Interviewer: The target is a Bacillus 4'-phosphopantetheinyl transferase family protein: MLELYLANITDFSDEQYQTFYKTADSAKTQEINAFRKNEDKQRSLLSNHLLIKLLNVYTQKKIKISKNEYGKKYLTNNEVFFNISHSGNWVLLGISDHEIGVDIEKIEPLDYIGLSTFFSEPEQDYLKSLHIEYLKNEFYRIWTANESYVKFLGKGLSIQLNSFIVPLTKNNNRVLNLSRGSHKKPQIQSFFLEDYSISICNHKFDDLSFNYYNATDELVMLNNKKDALFPEIKLWE

The starting minibinder is: MTEEDDKKLKELLKRLGFEKEVNSNLAFFRLYRFAPKNGITSLDDIDKTAEFFEDNRDVVEELLKKYIGS

Predicted structure:
Amino acid sequence: MLELYLANITDFSDEQYQTFYKTADSAKTQEINAFRKNEDKQRSLLSNHLLIKLLNVYTQKKIKISKNEYGKKYLTNNEVFFNISHSGNWVLLGISDHEIGVDIEKIEPLDYIGLSTFFSEPEQDYLKSLHIEYLKNEFYRIWTANESYVKFLGKGLSIQLNSFIVPLTKNNNRVLNLSRGSHKKPQIQSFFLEDYSISICNHKFDDLSFNYYNATDELVMLNNKKDALFPEIKLWE
Amino acid sequence: MTEEDDKKLKELLKRLGFEKEVNSNLAFFRLYRFAPKNGITSLDDIDKTAEFFEDNRDVVEELLKKYIGS
């Protein structure tokens, strides 16, 4: 089971955000109060609301969320795994029966080649080989793929970006870890949504579902790539 | 990233209390990626970079800590 949920911060009213704030626990409200920018507050409030609401679909037990020694959040009853990411206007939540990492990033102008020097050498060589018109999207795909793997592992800043290789060809969806002793080879799927890059890392490539969570508290199931009617999600191909 | 830029960023992170993060290329990548968005394109102006990070500590902490395990 691998379910993905998308929500947009601009779809919700100030009154709804006030409700999300009032229903959040004290740890979350302390975190929210530390943000200076309203959009940062909105992303955090919507993320928390979405997480609690959707975890209640997957367990009958009281929701209790802890952090591991590296800061990765997990459900203490271990009935399901989750991971959450947000960028710009979008919140992305993944829920699975196995470890999961998700990442979403708004695509923006950057020094793609300069920043890629943090990546593994094969990833750098791949990016340098591209025609300029593909570089922006492929940099962000590789960036979100790297982050999704790091978040999948759940070991935070101890992971070195140049210690693994994300998929560079369409015939291989596996991460190649350059360290000896690892037998786990998770898989990554990547997508584009508007001007955003999305990557999902899990133990096995399964049929995944995207669900849109709208302002009326309703889930709209999104079709696969053949029926990509709304929102406009494109599989990396 | 140059060896000189690496030294400057490590000293900045230590001044801001992020001593454990100085050995993480992921932390450096996230900070370097963030800096151009805010008009900081180089660490050659370390005092300007330090002032910006001090004024925006909530964002720096989020980049380094809150999203690593979300």

Designer: All structures and outcomes here are computed predictions about the interface, not measurements.

Interviewer: What does changing the binder's phenylalanine 29 to isoleucine do?

Designer: Predicted affinity falls. Phe29, in helix 2, nestles among the target's Leu115, Phe118, Phe119, Phe139, Trp143 and Leu161. The mutant cannot be placed reliably, perhaps because isoleucine underfills this hydrophobic pocket. Phenylalanine stays.

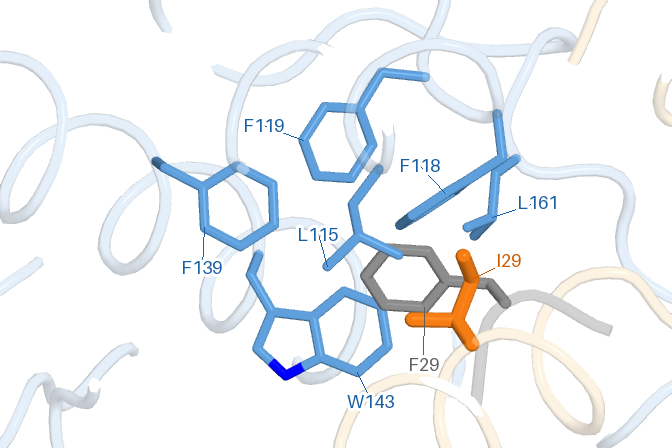
Phenylalanine 29 (gray) to isoleucine (orange), with target residues including Phe118 and Trp143 in blue. The close-ups each come from a single predicted structure, whose polar contacts are dashed; only those that persist from model to model count as bonds in the text.

Interviewer: And proline 36 to glutamine, in the same helix?

Designer: Predicted affinity rises sharply, making this the current lead. Proline has no consistent contact, whereas glutamine hydrogen-bonds to the backbone of target Asp111 and rests against Leu115. Removing proline may also steady the helix.

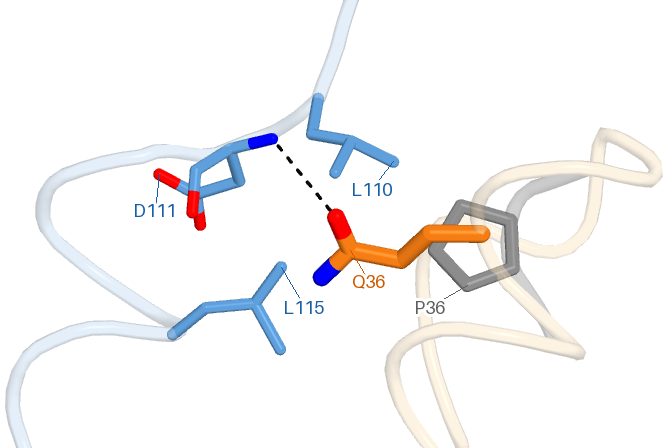
Proline 36 to glutamine, with target Leu110, Asp111 and Leu115.

Interviewer: What about glutamate 62 to glutamine, in helix 3?

Designer: It is expected to hurt badly, so glutamate stays. Glutamine keeps the contact with target Phe35 and adds Glu31. Elsewhere, binder Asn25 gains target Phe118, but binder Tyr32 loses it, and binder Asn23 and Asn25 lose contacts with target Gln160. Those distant shifts may matter, since the local contacts don't explain the drop.

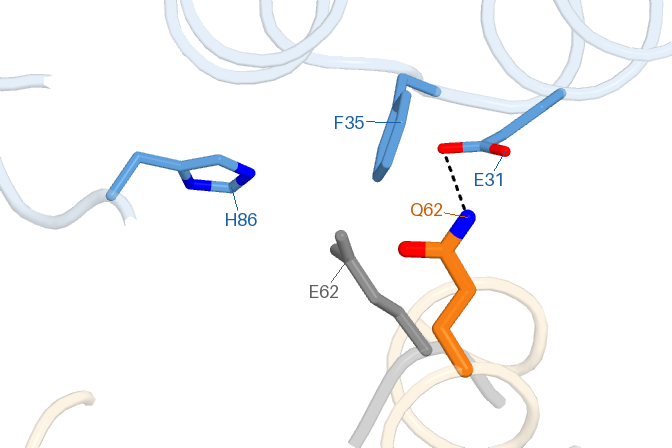
Glutamate 62 to glutamine, with target Glu31, Phe35 and His86.

Interviewer: Glutamate 21 to lysine, together with asparagine 23 to aspartate?

Designer: The pair is predicted to destabilize the complex greatly and is dropped. In the current lead, these loop residues meet target Leu157 and Gln160, respectively. The mutant's placement is uncertain, and neither charge change can be blamed alone.

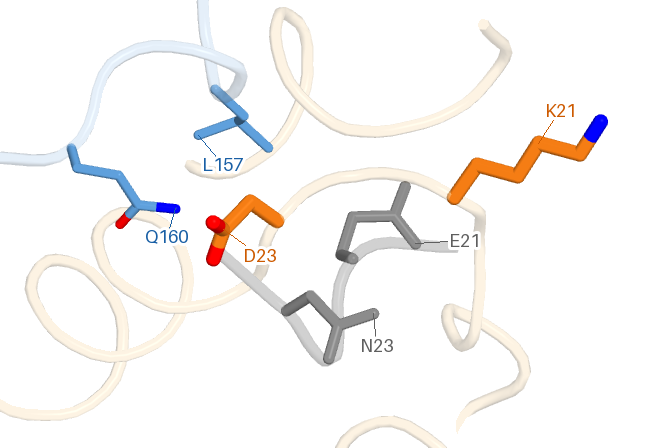
Glutamate 21 to lysine and asparagine 23 to aspartate, overlaid on the earlier pose beside target Leu157 and Gln160.

Interviewer: How does lysine 37 to tyrosine fare?

Designer: Predicted affinity falls steeply, so lysine stays. It lies in helix 2 against target Glu108, while the mutant finds no dependable binding position. A neutral ring may suit that acidic neighbor poorly.

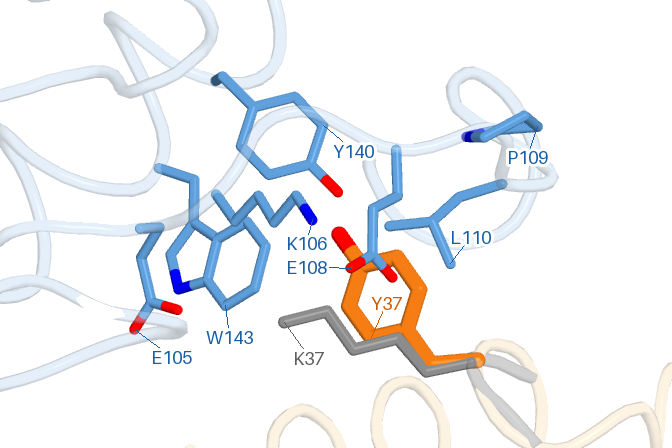
Lysine 37 to tyrosine, overlaid on the earlier pose near target Glu108 and Tyr140.

Interviewer: And lysine 37 to arginine?

Designer: That is also predicted to be very harmful, and is discarded. No convincing arrangement emerges, so positive charge alone seems insufficient beside target Glu108. Lysine's slimmer tip may matter.

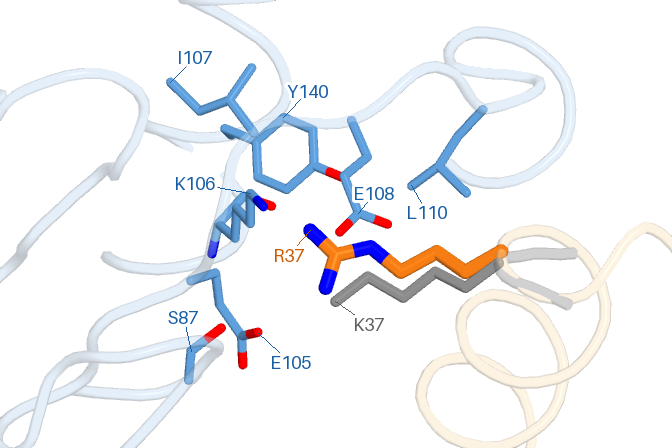
Lysine 37 to arginine, overlaid on the earlier pose near target Glu105 and Glu108.

Interviewer: Glycine 69 to tyrosine, in the binder's tail?

Designer: It is predicted to be harmless, without benefit. Glycine has no lasting contact, and tyrosine only grazes target Lys28, Glu31 and Lys73, probably burying little surface. Glycine remains.

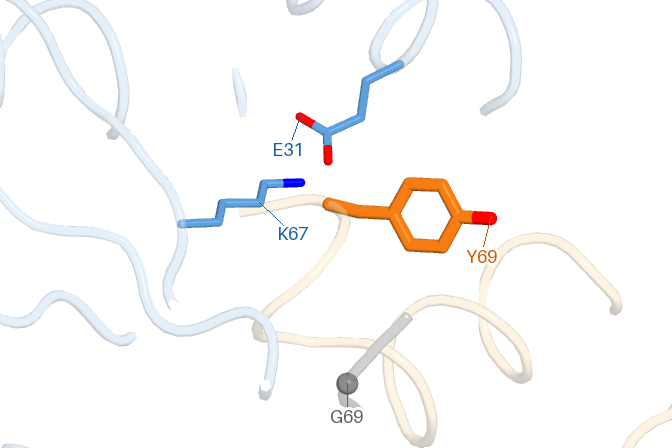
Glycine 69 to tyrosine, with the old binder overlaid on the new pose near target Glu31 and Lys67.

Interviewer: Next door, isoleucine 68 to leucine?

Designer: Predicted affinity is essentially unchanged, and isoleucine stays. These similar hydrophobic side chains both just brush target Tyr70 and Gly71.

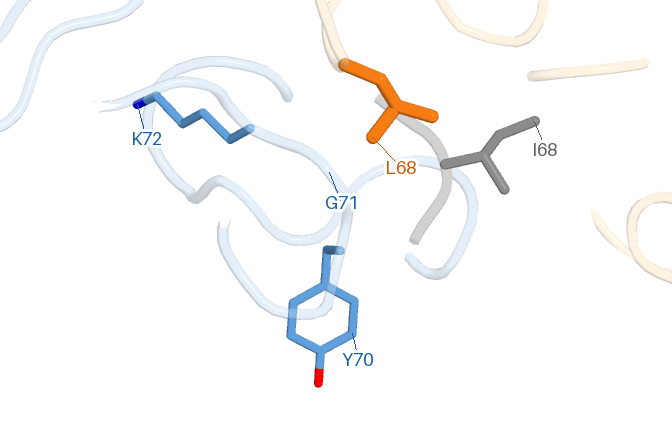
Isoleucine 68 to leucine, with the old binder overlaid on the new pose near target Tyr70 and Gly71.

Interviewer: What about isoleucine 68 to lysine?

Designer: Predicted affinity increases, and this becomes the current lead. Lysine trades a glancing contact for a salt bridge with target Glu105. Binder Asn56 also gains a hydrogen bond, and Asp58 a salt bridge, to target Arg36, so the benefit may be spread out.

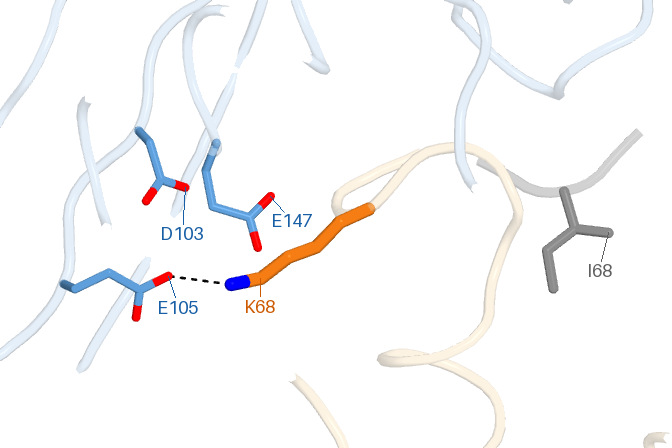
Isoleucine 68 to lysine, with the old binder overlaid on the new pose near target Asp103, Glu105 and Glu147.

Interviewer: Aspartate 58 to tryptophan, in helix 3?

Designer: That is expected to hurt. Aspartate engages both the backbone and the charge of target Arg36. Tryptophan keeps only the contact with target Phe35, and binder Asn56 loses its bond too. Those polar links apparently outweigh any repulsion from nearby target Asp40, and aspartate stays.

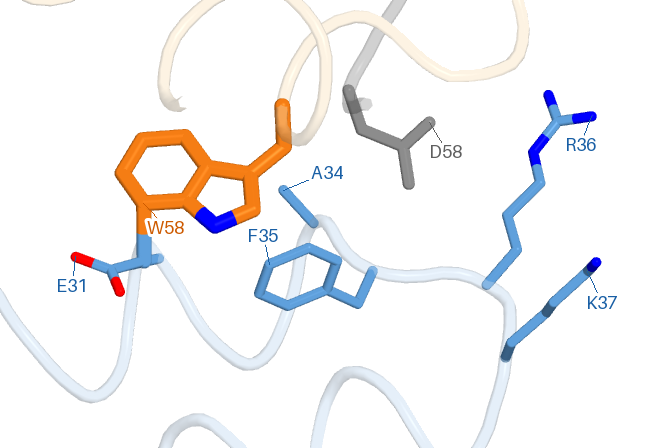
Aspartate 58 to tryptophan, with target Phe35 and Arg36.

Interviewer: Leucine 64 to valine, further along that helix?

Designer: Predicted affinity decreases sharply, so leucine is kept. It only skims target Leu157, so contacts don't explain why the mutant lacks a reliable placement. Branched valine might disturb the binder's own helix.

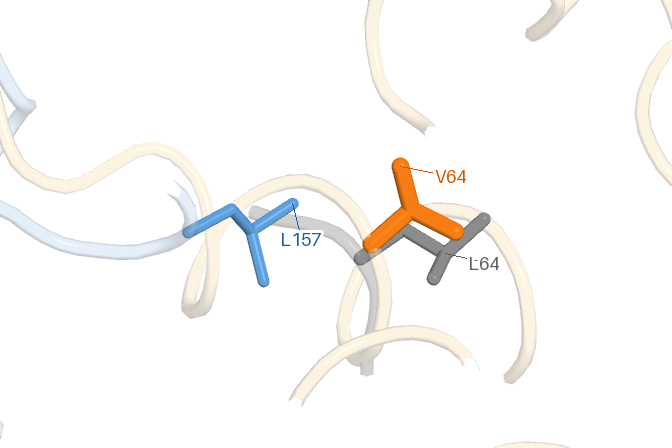
Leucine 64 to valine, overlaid on the earlier pose beside target Leu157.

Interviewer: How about phenylalanine 29 to tyrosine with glutamine 36 to alanine?

Designer: Together they are predicted to be harmful, and neither is kept. Tyrosine occupies the pocket but loses target Phe139, while alanine gives up target Asp111 and Leu115. Binder Met1, Arg33 and Lys37 also lose contacts. A buried hydroxyl, the missing glutamine or both could be responsible.

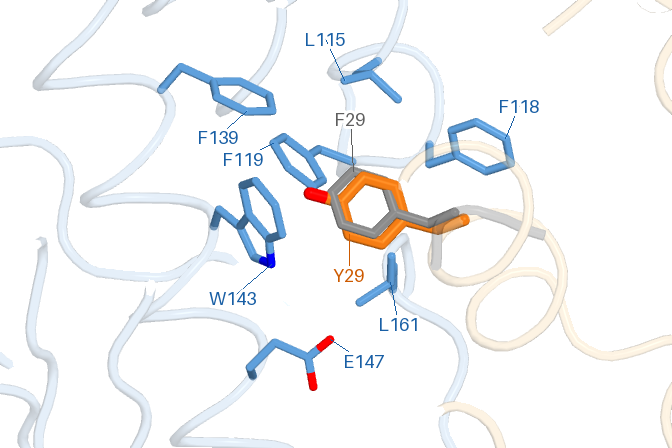
Phenylalanine 29 to tyrosine, with target Phe118, Phe139 and Trp143.

Interviewer: Arginine 33 to phenylalanine, in helix 2?

Designer: This is predicted to stabilize the complex and becomes the current lead. Arginine's salt bridges to target Glu105 and Glu108 give way to a ring against Glu105, Leu110, Tyr140 and Trp143. Binder Leu26 and Arg30 also reach that tryptophan, although some bonds to target Arg36 go. The patch seems to favor nonpolar contact.

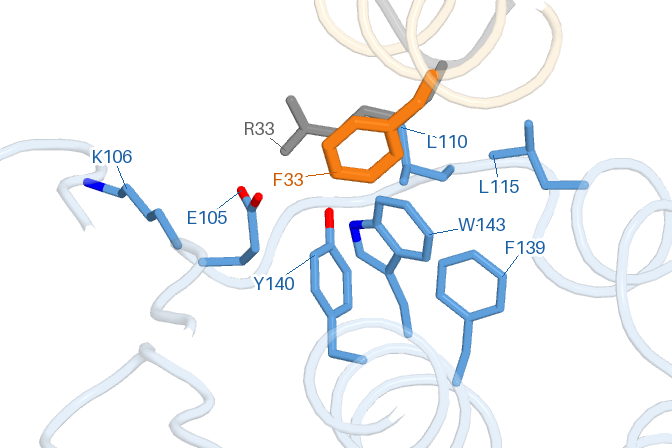
Arginine 33 to phenylalanine, with target Leu110, Tyr140 and Trp143.

Interviewer: Lysine 37 to asparagine, plus glycine 69 to lysine?

Designer: They are expected to hurt greatly, and both are dropped. Binder Lys37 forms a salt bridge with target Glu108, while Gly69 hardly meets the target. The mutant has no trustworthy placement. Losing Lys37 is a plausible cause, but this pair doesn't isolate it.

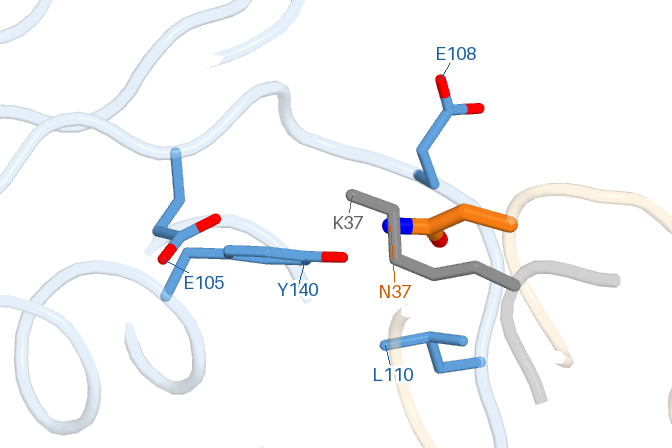
Lysine 37 to asparagine, with target Glu105 and Glu108.

Interviewer: And phenylalanine 33 to lysine?

Designer: Predicted affinity falls, so phenylalanine stays. Lysine forms a salt bridge with target Glu105 and still reaches Leu110, Tyr140 and Trp143, but a charge among those residues is probably costly. Binder Leu9 and Asp58 also lose some packing.

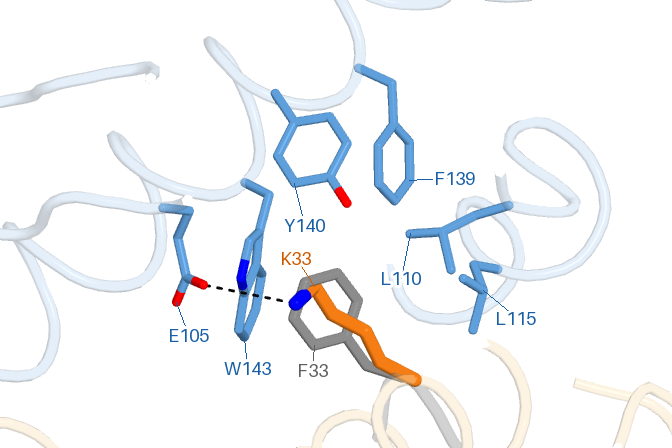
Phenylalanine 33 to lysine, with target Glu105, Leu110 and Trp143.

Interviewer: What of phenylalanine 28 to arginine with phenylalanine 33 to valine?

Designer: Predicted affinity rises, and both enter the current lead. Arginine lies against target Phe118, as the ring did. Valine keeps target Leu110 and Trp143, trading Glu105 and Tyr140 for Leu115. Binder Asn25 gains a hydrogen bond to target Phe118's backbone, and the bonds to target Arg36 return, while binder Met1, Leu9 and Leu26 lose contacts. Neither change can take sole credit.

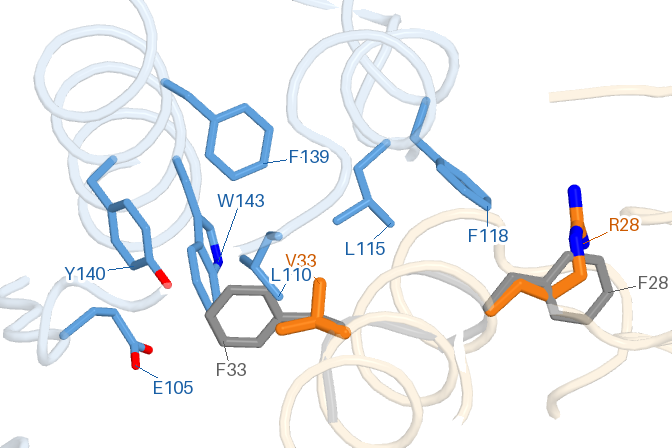
Phenylalanine 28 to arginine and phenylalanine 33 to valine, with target Leu115, Phe118 and Trp143.

Interviewer: Leucine 26 to arginine, early in helix 2?

Designer: It is predicted to destabilize the complex, so leucine remains. Leucine sits among target Val150, Leu157 and Leu161. Arginine loses Leu157, bonds to target Gly156's backbone and pairs with Glu147, while binder Arg30 switches from that glutamate to target Glu105. The new polar links apparently don't repay the disruption.

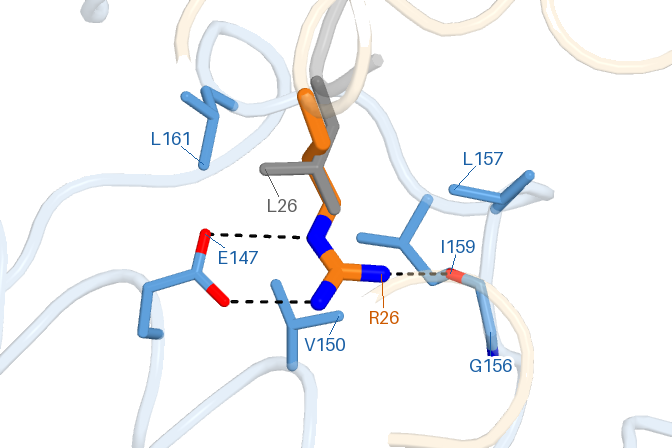
Leucine 26 to arginine, with target Glu147, Val150 and Leu157.

Interviewer: And asparagine 25 to isoleucine?

Designer: Predicted affinity holds about level, and asparagine stays. Its hydrogen bonds to the backbone of target Phe118 and Leu161 give way to broader packing that takes in Phe118 and Asn162, perhaps an even trade.

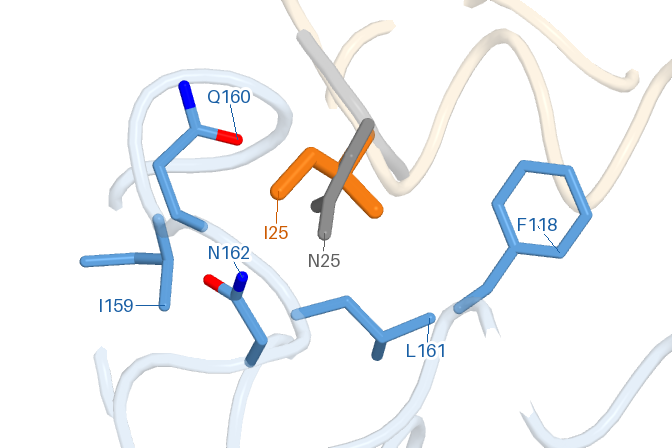
Asparagine 25 to isoleucine, with target Phe118, Gln160 and Leu161.

Interviewer: Which design comes out best overall?

Designer: The one carrying Arg28, Val33, Gln36 and Lys68, with predicted affinity far above the start: MTEEDDKKLKELLKRLGFEKEVNSNLARFRLYVFAQKNGITSLDDIDKTAEFFEDNRDVVEELLKKYKGS

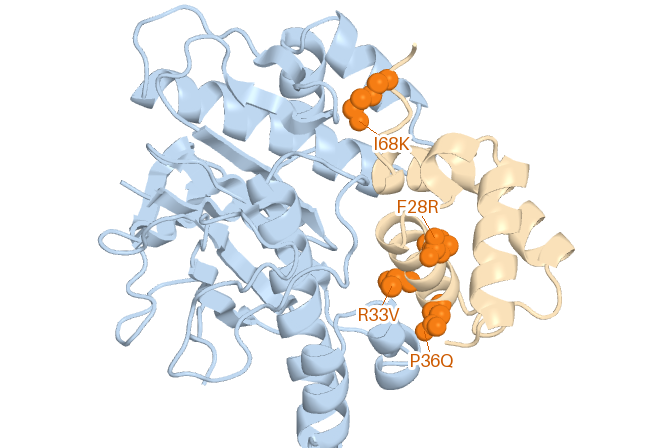
The final complex, with the target pale blue, the binder pale orange and side chains that differ from the start as orange spheres.

Interviewer: So what does this target want from a binder?

Designer: The predictions favor an interface carried by helix 2, with phenylalanine at 29 in the aromatic pocket, leucine at 26 and a nonpolar side chain at 33. Around that core, they favor binder Arg30, Gln36 and Lys37 facing target Glu147, Asp111 and Glu108, respectively, and binder Asp58 beside target Arg36. Lysine is preferred at 68, though its salt bridge is not among the final contacts, and position 25 accepts asparagine or isoleucine.

They argue against positive charge at binder positions 26 and 33, even when it adds a salt bridge, and against a bulky ring at 58. They also disfavor the seemingly mild changes to Lys37, Glu62 and Leu64, each of which carries a large predicted cost.